Engineer: The target is subunit IIA of a PTS sugar transporter from Pseudomonadota: MGVVDILTPARITIDVHAASKKAVLEVLARLVTGDTSQLTPAQAFDGLIVRERLGSTGLGHGIAIPHARIEHLSVMVGAFLRTHSAVDFDAIDGKPVDLFFALIVPVDTTEQHLAMLANLARSFSDPKLVASLREVASTQMIHALLVGSSVEA

The starting binder is a nanobody, numbered sequentially along its chain: QVQLQESGGGLVQAGGSLRLSCAASGSTRNIITMGWYRQAPGKEREFVAGISLAGGTLYADSVKGRFTISRDNAKNTVYLQMNSLKPEDTAVYYCAVGEGPDGLGYPRNPKFANYWGQGTQVTVSS

Backbone model:
């Protein structure tokens, strides 16, 4: 299972003006629910905020992977957000965050779900990918970069 | 299952340096956050330093500027370079790693850790 299986261009948005962690999580909740009737944005937001309050999902270097286990979800769903300005997110290194990959998963956690989270974190350790994600101007280019990061050249 | 092996502990004079290593083995591909905790005699285990898979670092105030955490993702190994050691740094140092949703992004809370090492003794003499 790769990023192509969980992320579509419709669940990517860039250069969004969001001023707070709450505002970011609200945008992400709308993105992960925008093409499904399985759950509402409020249900997705509640899952994301509950997990975030246990401890920030900010990994450092301006990157976060907000995530939640969701009761009514049948498949794993991803969304990507680049904000116009970096947002205070209580990340591990104390730096603000401008790149967000949200991941919502069914409550029946599988090895595939664990591997996806680790693979996303590993992709974001690549400074070339991160720099490209900050520079490109279209959601289609963001999607191509994220899908391509799961395949070695 | 992940197994953790610490090394590099020992006896050192105040002002000296040590480098701790912790190698993770077994089913390691889901490890996201690695860190170091320590426990002095009669004290509770306390956070020392943490590092995420993306390279973000966090330090306890008592060690900031003296200790450096780093990791080699290819070897699944985390390091703690300890400089300017003080007698107050005397403790058993434990490697800790987190995987999955609960292991991401917050090593200051020990609940991040799914696995702990056996510990390595660091003794700083005055």
């Amino acid at each position: 299972m790769g990023v192509v299986d969980i992320l579509t261009p419709a669940r990517i948005t860039i250069d969004v003006h969001a001023a707070s962690k709450k505002a970011v999580l609200e945008v992400l909740a709308r993105l992960v629910t925008g093409d499904t009737s399985q759950l509402t944005p409020a249900q997705a937001f509640d899952g994301l905020i509950v997990r975030e309050r246990l401890g920030s999902t900010g990994l450092g270097h301006g990157i976060a992977i907000p995530h939640a286990r969701i009761e009514h979800l049948s498949v794993m769903v991803g969304a990507f957000l680049r904000t116009h300005s970096a947002v205070d997110f209580d990340a591990i290194d104390g730096k603000p965050v401008d790149l967000f990959f949200a991941l919502i998963v069914p409550v029946d956690t599988t090895e595939q779900h664990l591997a996806m989270l680790a693979n996303l974190a590993r992709s974001f350790s690549d400074p070339k990918l991160v720099a490209s994600l900050r520079e490109v101007a279209s959601t289609q280019m963001i999607h191509a970069l994220l899908v391509g990061s799961s395949v070695e050249a | 299952q992940v197994q953790l092996q610490e090394s590099g502990g020992g006896l050192v004079q105040a002002g000296g340096s040590l480098r701790l290593s912790c190698a993770a083995s077994g089913s390691t591909r889901n490890i996201i956050t690695m860190g170091w905790y320590r426990q002095a005699p009669g004290k509770e285990r306390e956070f020392v330093a943490g590092i995420s898979l993306a390279g973000g670092t966090l330090y306890a105030d008592s060690v900031k500027g003296r200790f450096t955490i780093s990791r080699d993702n290819a070897k699944n190994t985390v390091y703690l370079q300890m400089n300017s050691l003080k007698p107050e740094d005397t403790a058993v140092y434990y490697c800790a790693v987190g995987e999955g949703p609960d292991g991401l992004g917050y090593p200051r809370n020990p609940k991040f850790a799914n696995y702990w090492g056996q510990g390595t003794q660091v003794t700083v003499s005055s």

Where do they meet?

Analyst: The target offers a helical face carrying L114, L117, A118, A121 and R122, beside loop residues L59, H61 and I92, with H67 and R51 nearby. The binder's CDR1 lies along the helix, CDR2 spans helix and loops, and CDR3 reaches H67 and R51. Every structure and outcome here is a computed prediction, untested by experiment.

Engineer: Is the L53M variant, in CDR2, worse at binding than the start?

Analyst: No, it is predicted to be equivalent. Leucine rests against the target's A121 and R122. Methionine keeps only A121, while the binder's A54 picks up the target's F124, possibly an even trade. The starting design stays.

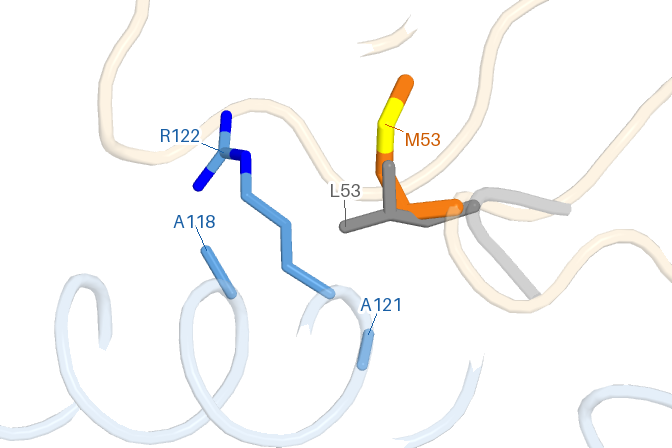
L53M near target A118, A121 and R122, with the old side chain gray, the new one orange and target residues blue. In every panel, a dashed line is a polar contact in that particular model; the text counts only contacts that most of the models share.

Engineer: Are N30Y in CDR1 and T57N in CDR2 likely to harm binding?

Analyst: No, the pair is predicted to be neutral. N30 touches the target's L114; tyrosine adds A115 and a hydrogen bond to E111. The binder's R29 trades its backbone hydrogen bond with target R122 for a salt bridge to E111. Either residue at binder position 57 only grazes the target. Neither mutation is kept.

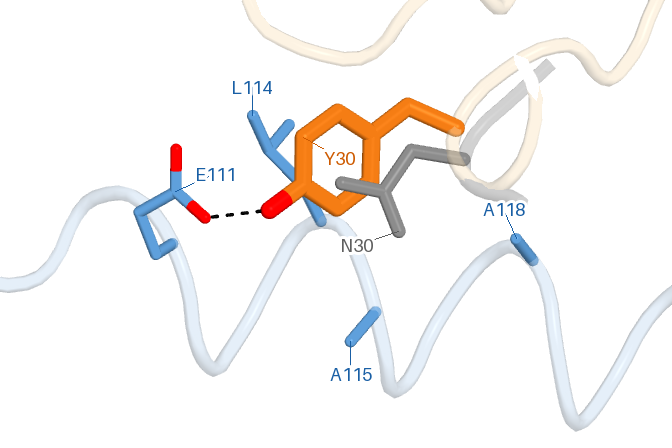
N30Y beside target E111, L114, A115 and A118.

Engineer: Do L53I and, in CDR3, L104I improve complementarity?

Analyst: Yes, predicted binding improves, making this the best design so far. I53 meets the target's A121 and R122 as leucine does. I104 keeps target T57, H67 and L117 but gives up L59 and a backbone hydrogen bond to R51, and the binder's I32 leaves L117. Those losses don't explain a gain, though isoleucine's branching near the backbone may steady a loop.

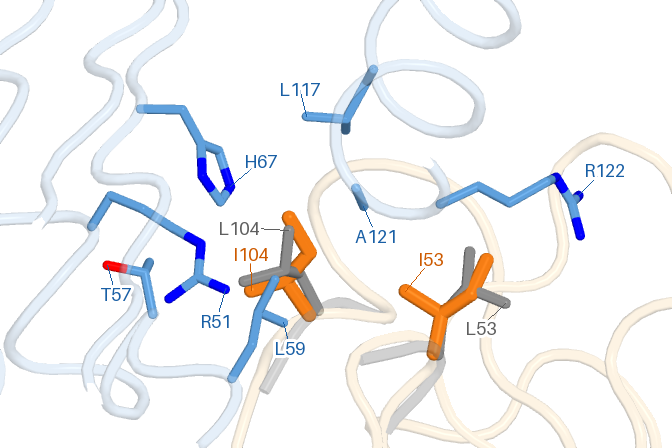
L104I and L53I among target R51, T57, L59, H67, L117, A121 and R122.

Engineer: Is the interaction likely to be reinforced by I53R with G100L, in CDR3?

Analyst: No, it is predicted to be severely undermined. Arginine keeps isoleucine's contacts but brings positive charge close to the target's R122. Glycine only skims the helix, whereas L100 presses against target L117 and A118, and the binder's I32, P101 and I104 lose contacts there. Repulsion, crowding or both could be responsible.

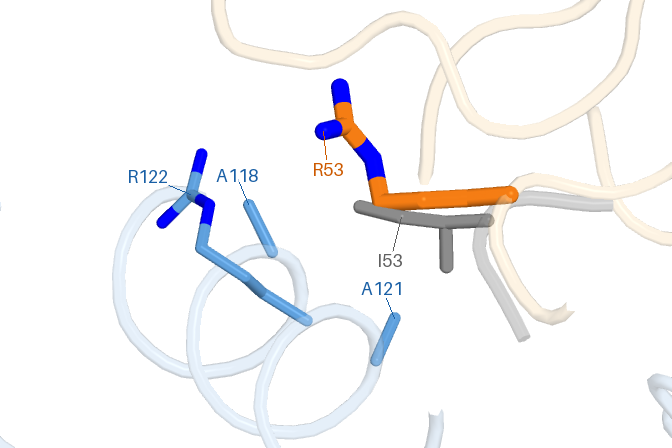
I53R beside target A118, A121 and R122.

Engineer: With A54Q in CDR2, would the binder hold on more firmly?

Analyst: No, far less firmly in the prediction. Alanine nestles against the target's L59 and F124. Glutamine exchanges F124 for S125 and adds hydrogen bonds involving target H61 and A121, but the binder's P101 loses its bond to H67. A long polar side chain may suit this greasy spot poorly.

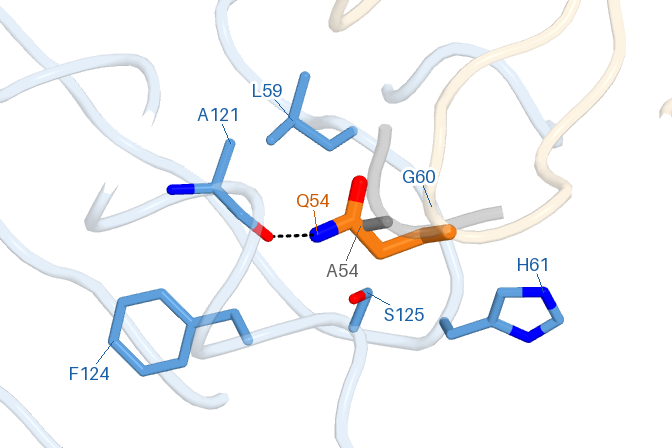
A54Q among target L59, G60, H61, A121, F124 and S125.

Engineer: Is the reversion I53L worse than the best design so far?

Analyst: No, its predicted binding is equivalent, and I53 stays. Both side chains lie against the target's A121 and R122. That suggests the earlier paired gain comes mainly from L104I.

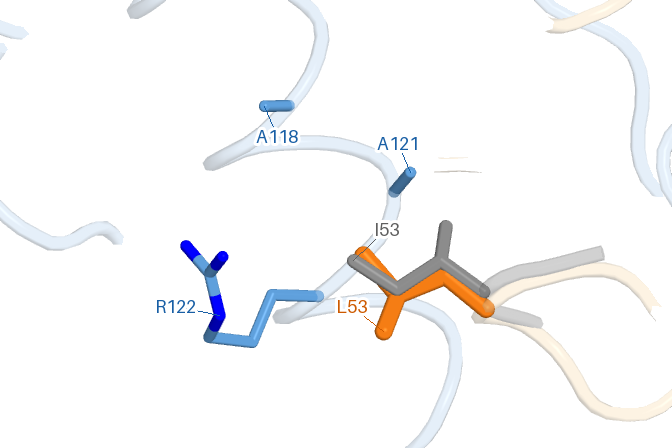
I53L near target A118, A121 and R122.

Engineer: Is L58I, in CDR2, likely to be harmful?

Analyst: No, likely neutral by the prediction. Leucine and isoleucine both make a nonpolar contact with the target's I92, which apparently accepts either shape. L58 stays.

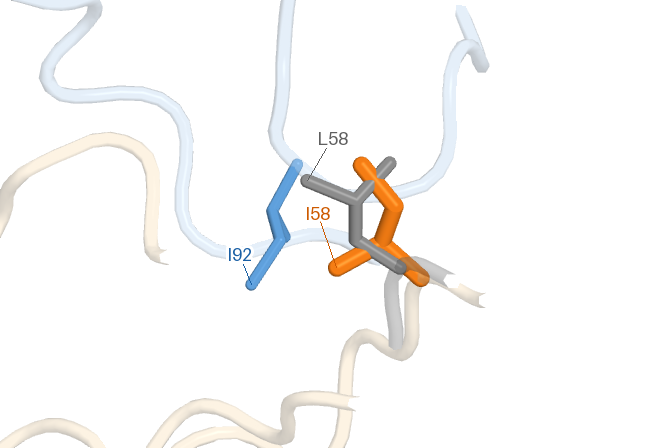
L58I next to target I92.

Engineer: Do I51W and G56S, both in CDR2, improve the fit?

Analyst: No, predicted binding worsens. I51 brushes the target's I92, while tryptophan finds no lasting contact. G56 bonds backbone to backbone with target L59; serine also bonds to that backbone and touches I92, but the binder's S52 stops resting against L59. This pair alone can't show which mutation costs more.

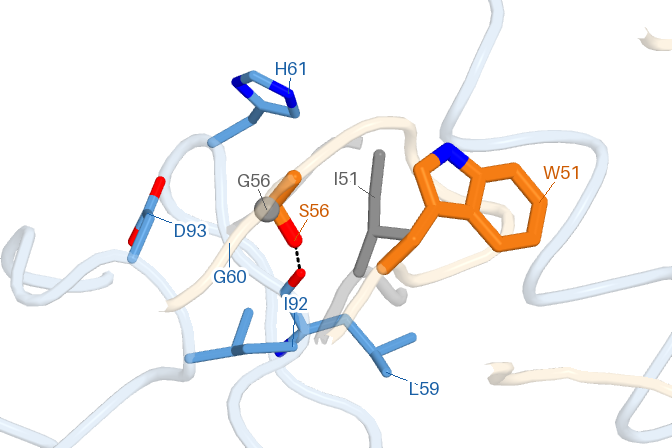
G56S and I51W near target L59, G60, H61, I92 and D93.

Engineer: Would S52Q with G55M, also in CDR2, reinforce the interaction?

Analyst: No, they are expected to undermine it. Serine hydrogen-bonds to the backbone of the target's L59; the longer glutamine touches L59 and I92 but loses that bond. M55 firms up glycine's faint contact with target H61 into a backbone hydrogen bond, while the binder's P101 loses its bond to H67. The lost bonds may outweigh the new one.

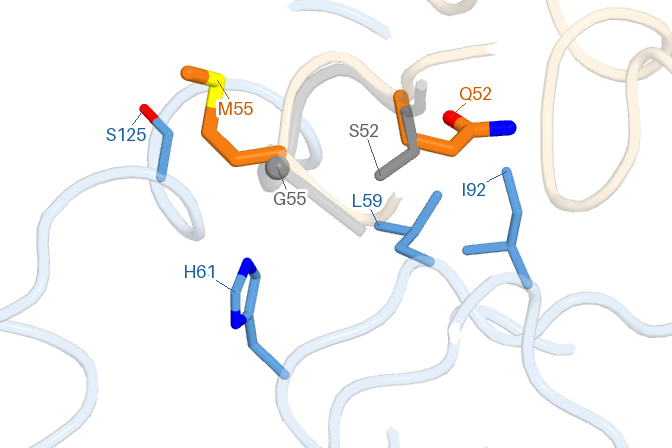
S52Q and G55M near target L59, H61, I92 and S125.

Engineer: With G56S alone, would the hold be firmer?

Analyst: No, the predicted hold is far weaker. Serine replaces glycine's backbone pairing with its own bond to the target's L59 backbone, bonds to H61 and touches D93. Meanwhile the binder's S52, L58 and I104 lose packing against L59, I92 and L117, respectively. I infer that this turn needs glycine's small size or backbone freedom.

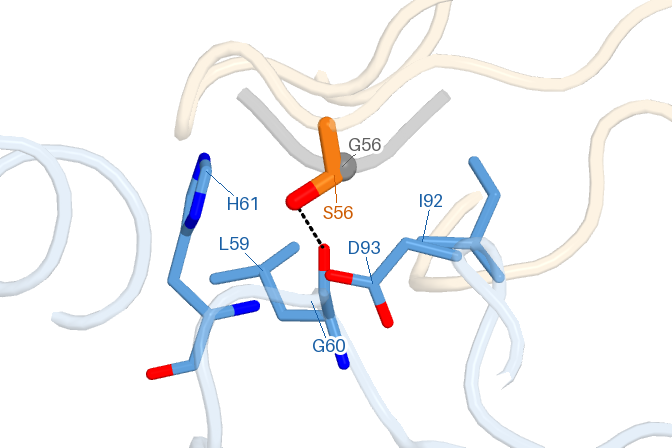
G56S among target L59, G60, H61, I92 and D93.

Engineer: Is the variant with L58W and I104L worse than the best design so far?

Analyst: Yes, it is predicted to be far worse. Tryptophan, for all its bulk, meets only the target's I92, as leucine does. L104 keeps target H67 and gains L59 but loses T57 and L117. That fits a preference for I104, though the tryptophan may share the blame.

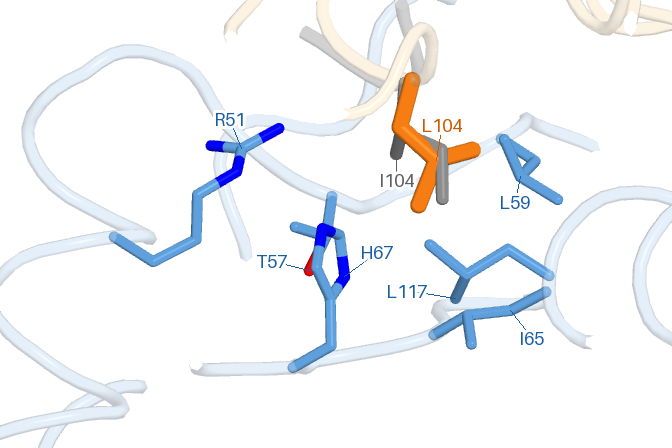
I104L among target R51, T57, L59, I65, H67 and L117.

Engineer: Is P101L, in CDR3, likely to be harmful?

Analyst: No, it is predicted to be beneficial, and becomes the best design so far. Leucine preserves proline's backbone hydrogen bonds to the target's R51 and H67 and its contact with L117. It gives up L114 but lies against H67 and R69, so its longer nonpolar side chain probably fills the space toward those strand residues.

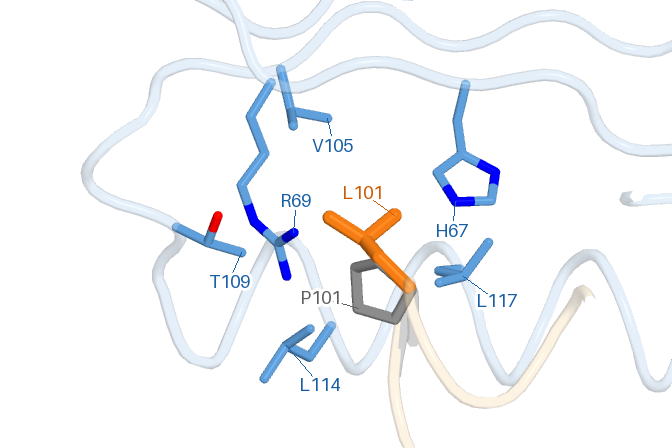
P101L among target H67, R69, V105, T109, L114 and L117.

Engineer: Do G100Y and P107M, both in CDR3, improve complementarity?

Analyst: No, modelled binding worsens. Where glycine hardly reaches the helix, tyrosine covers the target's L114 and A115 and hydrogen-bonds to E111. The binder's N30 loses its own contacts with E111 and L114, as though displaced, and L101 leaves target R69. M107 touches target I92 as proline does, but may loosen the loop. Either mutation could contribute.

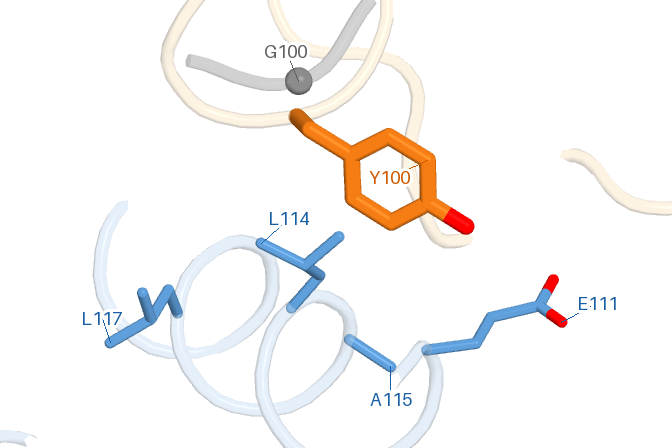
G100Y beside target E111, L114, A115 and L117.

Engineer: Is the interaction reinforced by T33M in CDR1 together with A54V?

Analyst: Yes, it is predicted to be reinforced, and both join the best design so far. Valine keeps alanine's contacts with the target's L59 and F124, adding S125 and a backbone hydrogen bond to H61. M33 just brushes target L59 and I92, where threonine has no stable contact. The binder's R108 also gains a bond to the backbone of target D90. A snugger nonpolar fit by valine is plausible, but neither mutation is tried alone.

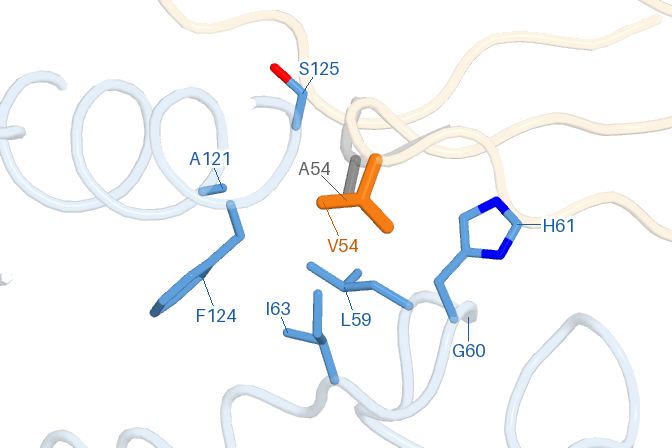
A54V among target L59, G60, H61, I63, A121, F124 and S125.

Engineer: With V54E, would the binder hold on more firmly?

Analyst: No, far less firmly, as modelled. Glutamate keeps all of valine's contacts and adds a hydrogen bond to the backbone of the target's S125, so contacts alone don't explain it. As with glutamine, burying a polar group against target L59 and F124 probably costs more than the bonding repays.

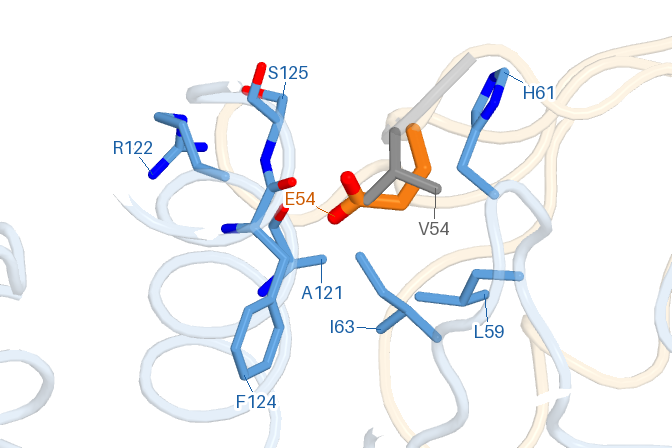
V54E among target L59, H61, I63, A121, R122, F124 and S125.

Engineer: Is the variant with I53L and G56D worse at binding?

Analyst: Yes, predicted to be far worse. Beforehand, I53 leans on the target's A121 and R122, and G56 lightly touches the loops around H61 and D93. The variant cannot be placed reliably, so its contacts are unknown. Since I53L alone is neutral earlier, suspicion falls on aspartate, which replaces a sensitive glycine and could also repel target D93.

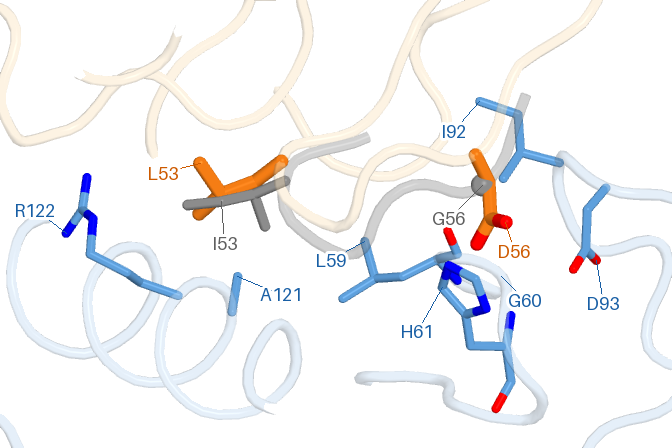
G56D and I53L near target L59, G60, H61, I92, D93, A121 and R122.

Engineer: Are R29G and N30Y, both in CDR1, likely to be harmful?

Analyst: No, the prediction is neutral, and neither is kept. Glycine loses R29's backbone hydrogen bond to the target's R122. Tyrosine keeps asparagine's contact with target A118 and extends to R122, perhaps compensating.

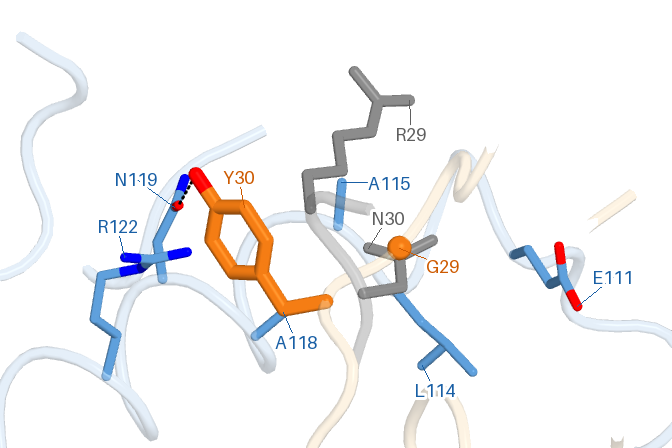
N30Y and R29G near target E111, L114, A115, A118, N119 and R122.

Engineer: Do N30F and L58M improve the fit?

Analyst: No, predicted binding is essentially unchanged. Position 30 shifts from the target's A118 to L114 and A115, and M58 keeps leucine's contact with I92. The binder gains a little packing elsewhere but loses salt bridges from D102 to target R69 and from R108 to target D90, so the changes may cancel.

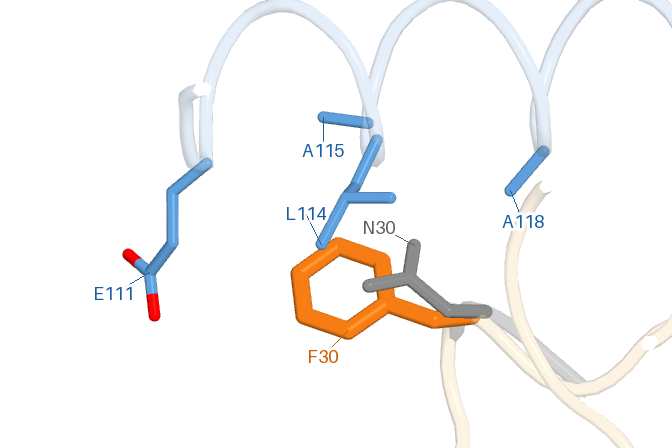
N30F beside target E111, L114, A115 and A118.

Engineer: Which design is best overall?

Analyst: The one carrying T33M, L53I, A54V, P101L and L104I, with a confidently modelled interface and far better predicted binding than the start. Its sequence is: QVQLQESGGGLVQAGGSLRLSCAASGSTRNIIMMGWYRQAPGKEREFVAGISIVGGTLYADSVKGRFTISRDNAKNTVYLQMNSLKPEDTAVYYCAVGEGLDGIGYPRNPKFANYWGQGTQVTVSS

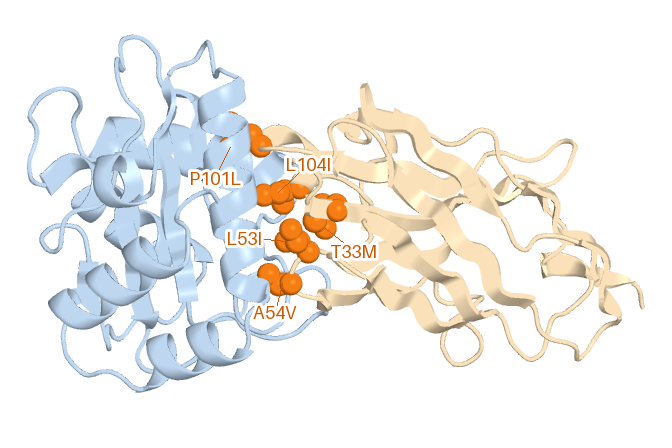
The whole final complex, with the target pale blue, the binder pale orange and side chains that differ from the start as orange spheres.

Engineer: So what does this target want from a binder?

Analyst: The predictions favor modest nonpolar side chains at the core. In CDR3, that means leucine at 101 against the target's H67, V105 and L117, and probably isoleucine at 104 against T57, L59 and H67. In CDR2, it means a small nonpolar residue such as valine at 54, against target L59 and F124. Position 53, by target A121 and R122, accepts isoleucine, leucine or methionine, as does 58 by I92. The binder's I32 and P107 add nonpolar contact, while position 30 tolerates aromatic rings without a clear gain.

The favored design also keeps S52 bonded to the target's L59 backbone, glycines at 55, 56 and 100, and salt bridges from D102 and R108 to target R69 and D90.

The clearest things to avoid are long polar or charged residues at binder position 54 and replacing G56. Arginine at 53, bulk at 100, tryptophan at 51 or 58, and longer side chains at 52, 55 or 107 are suspect, though seen only in pairs. Here, extra hydrogen bonds seem not to make up for a poor fit.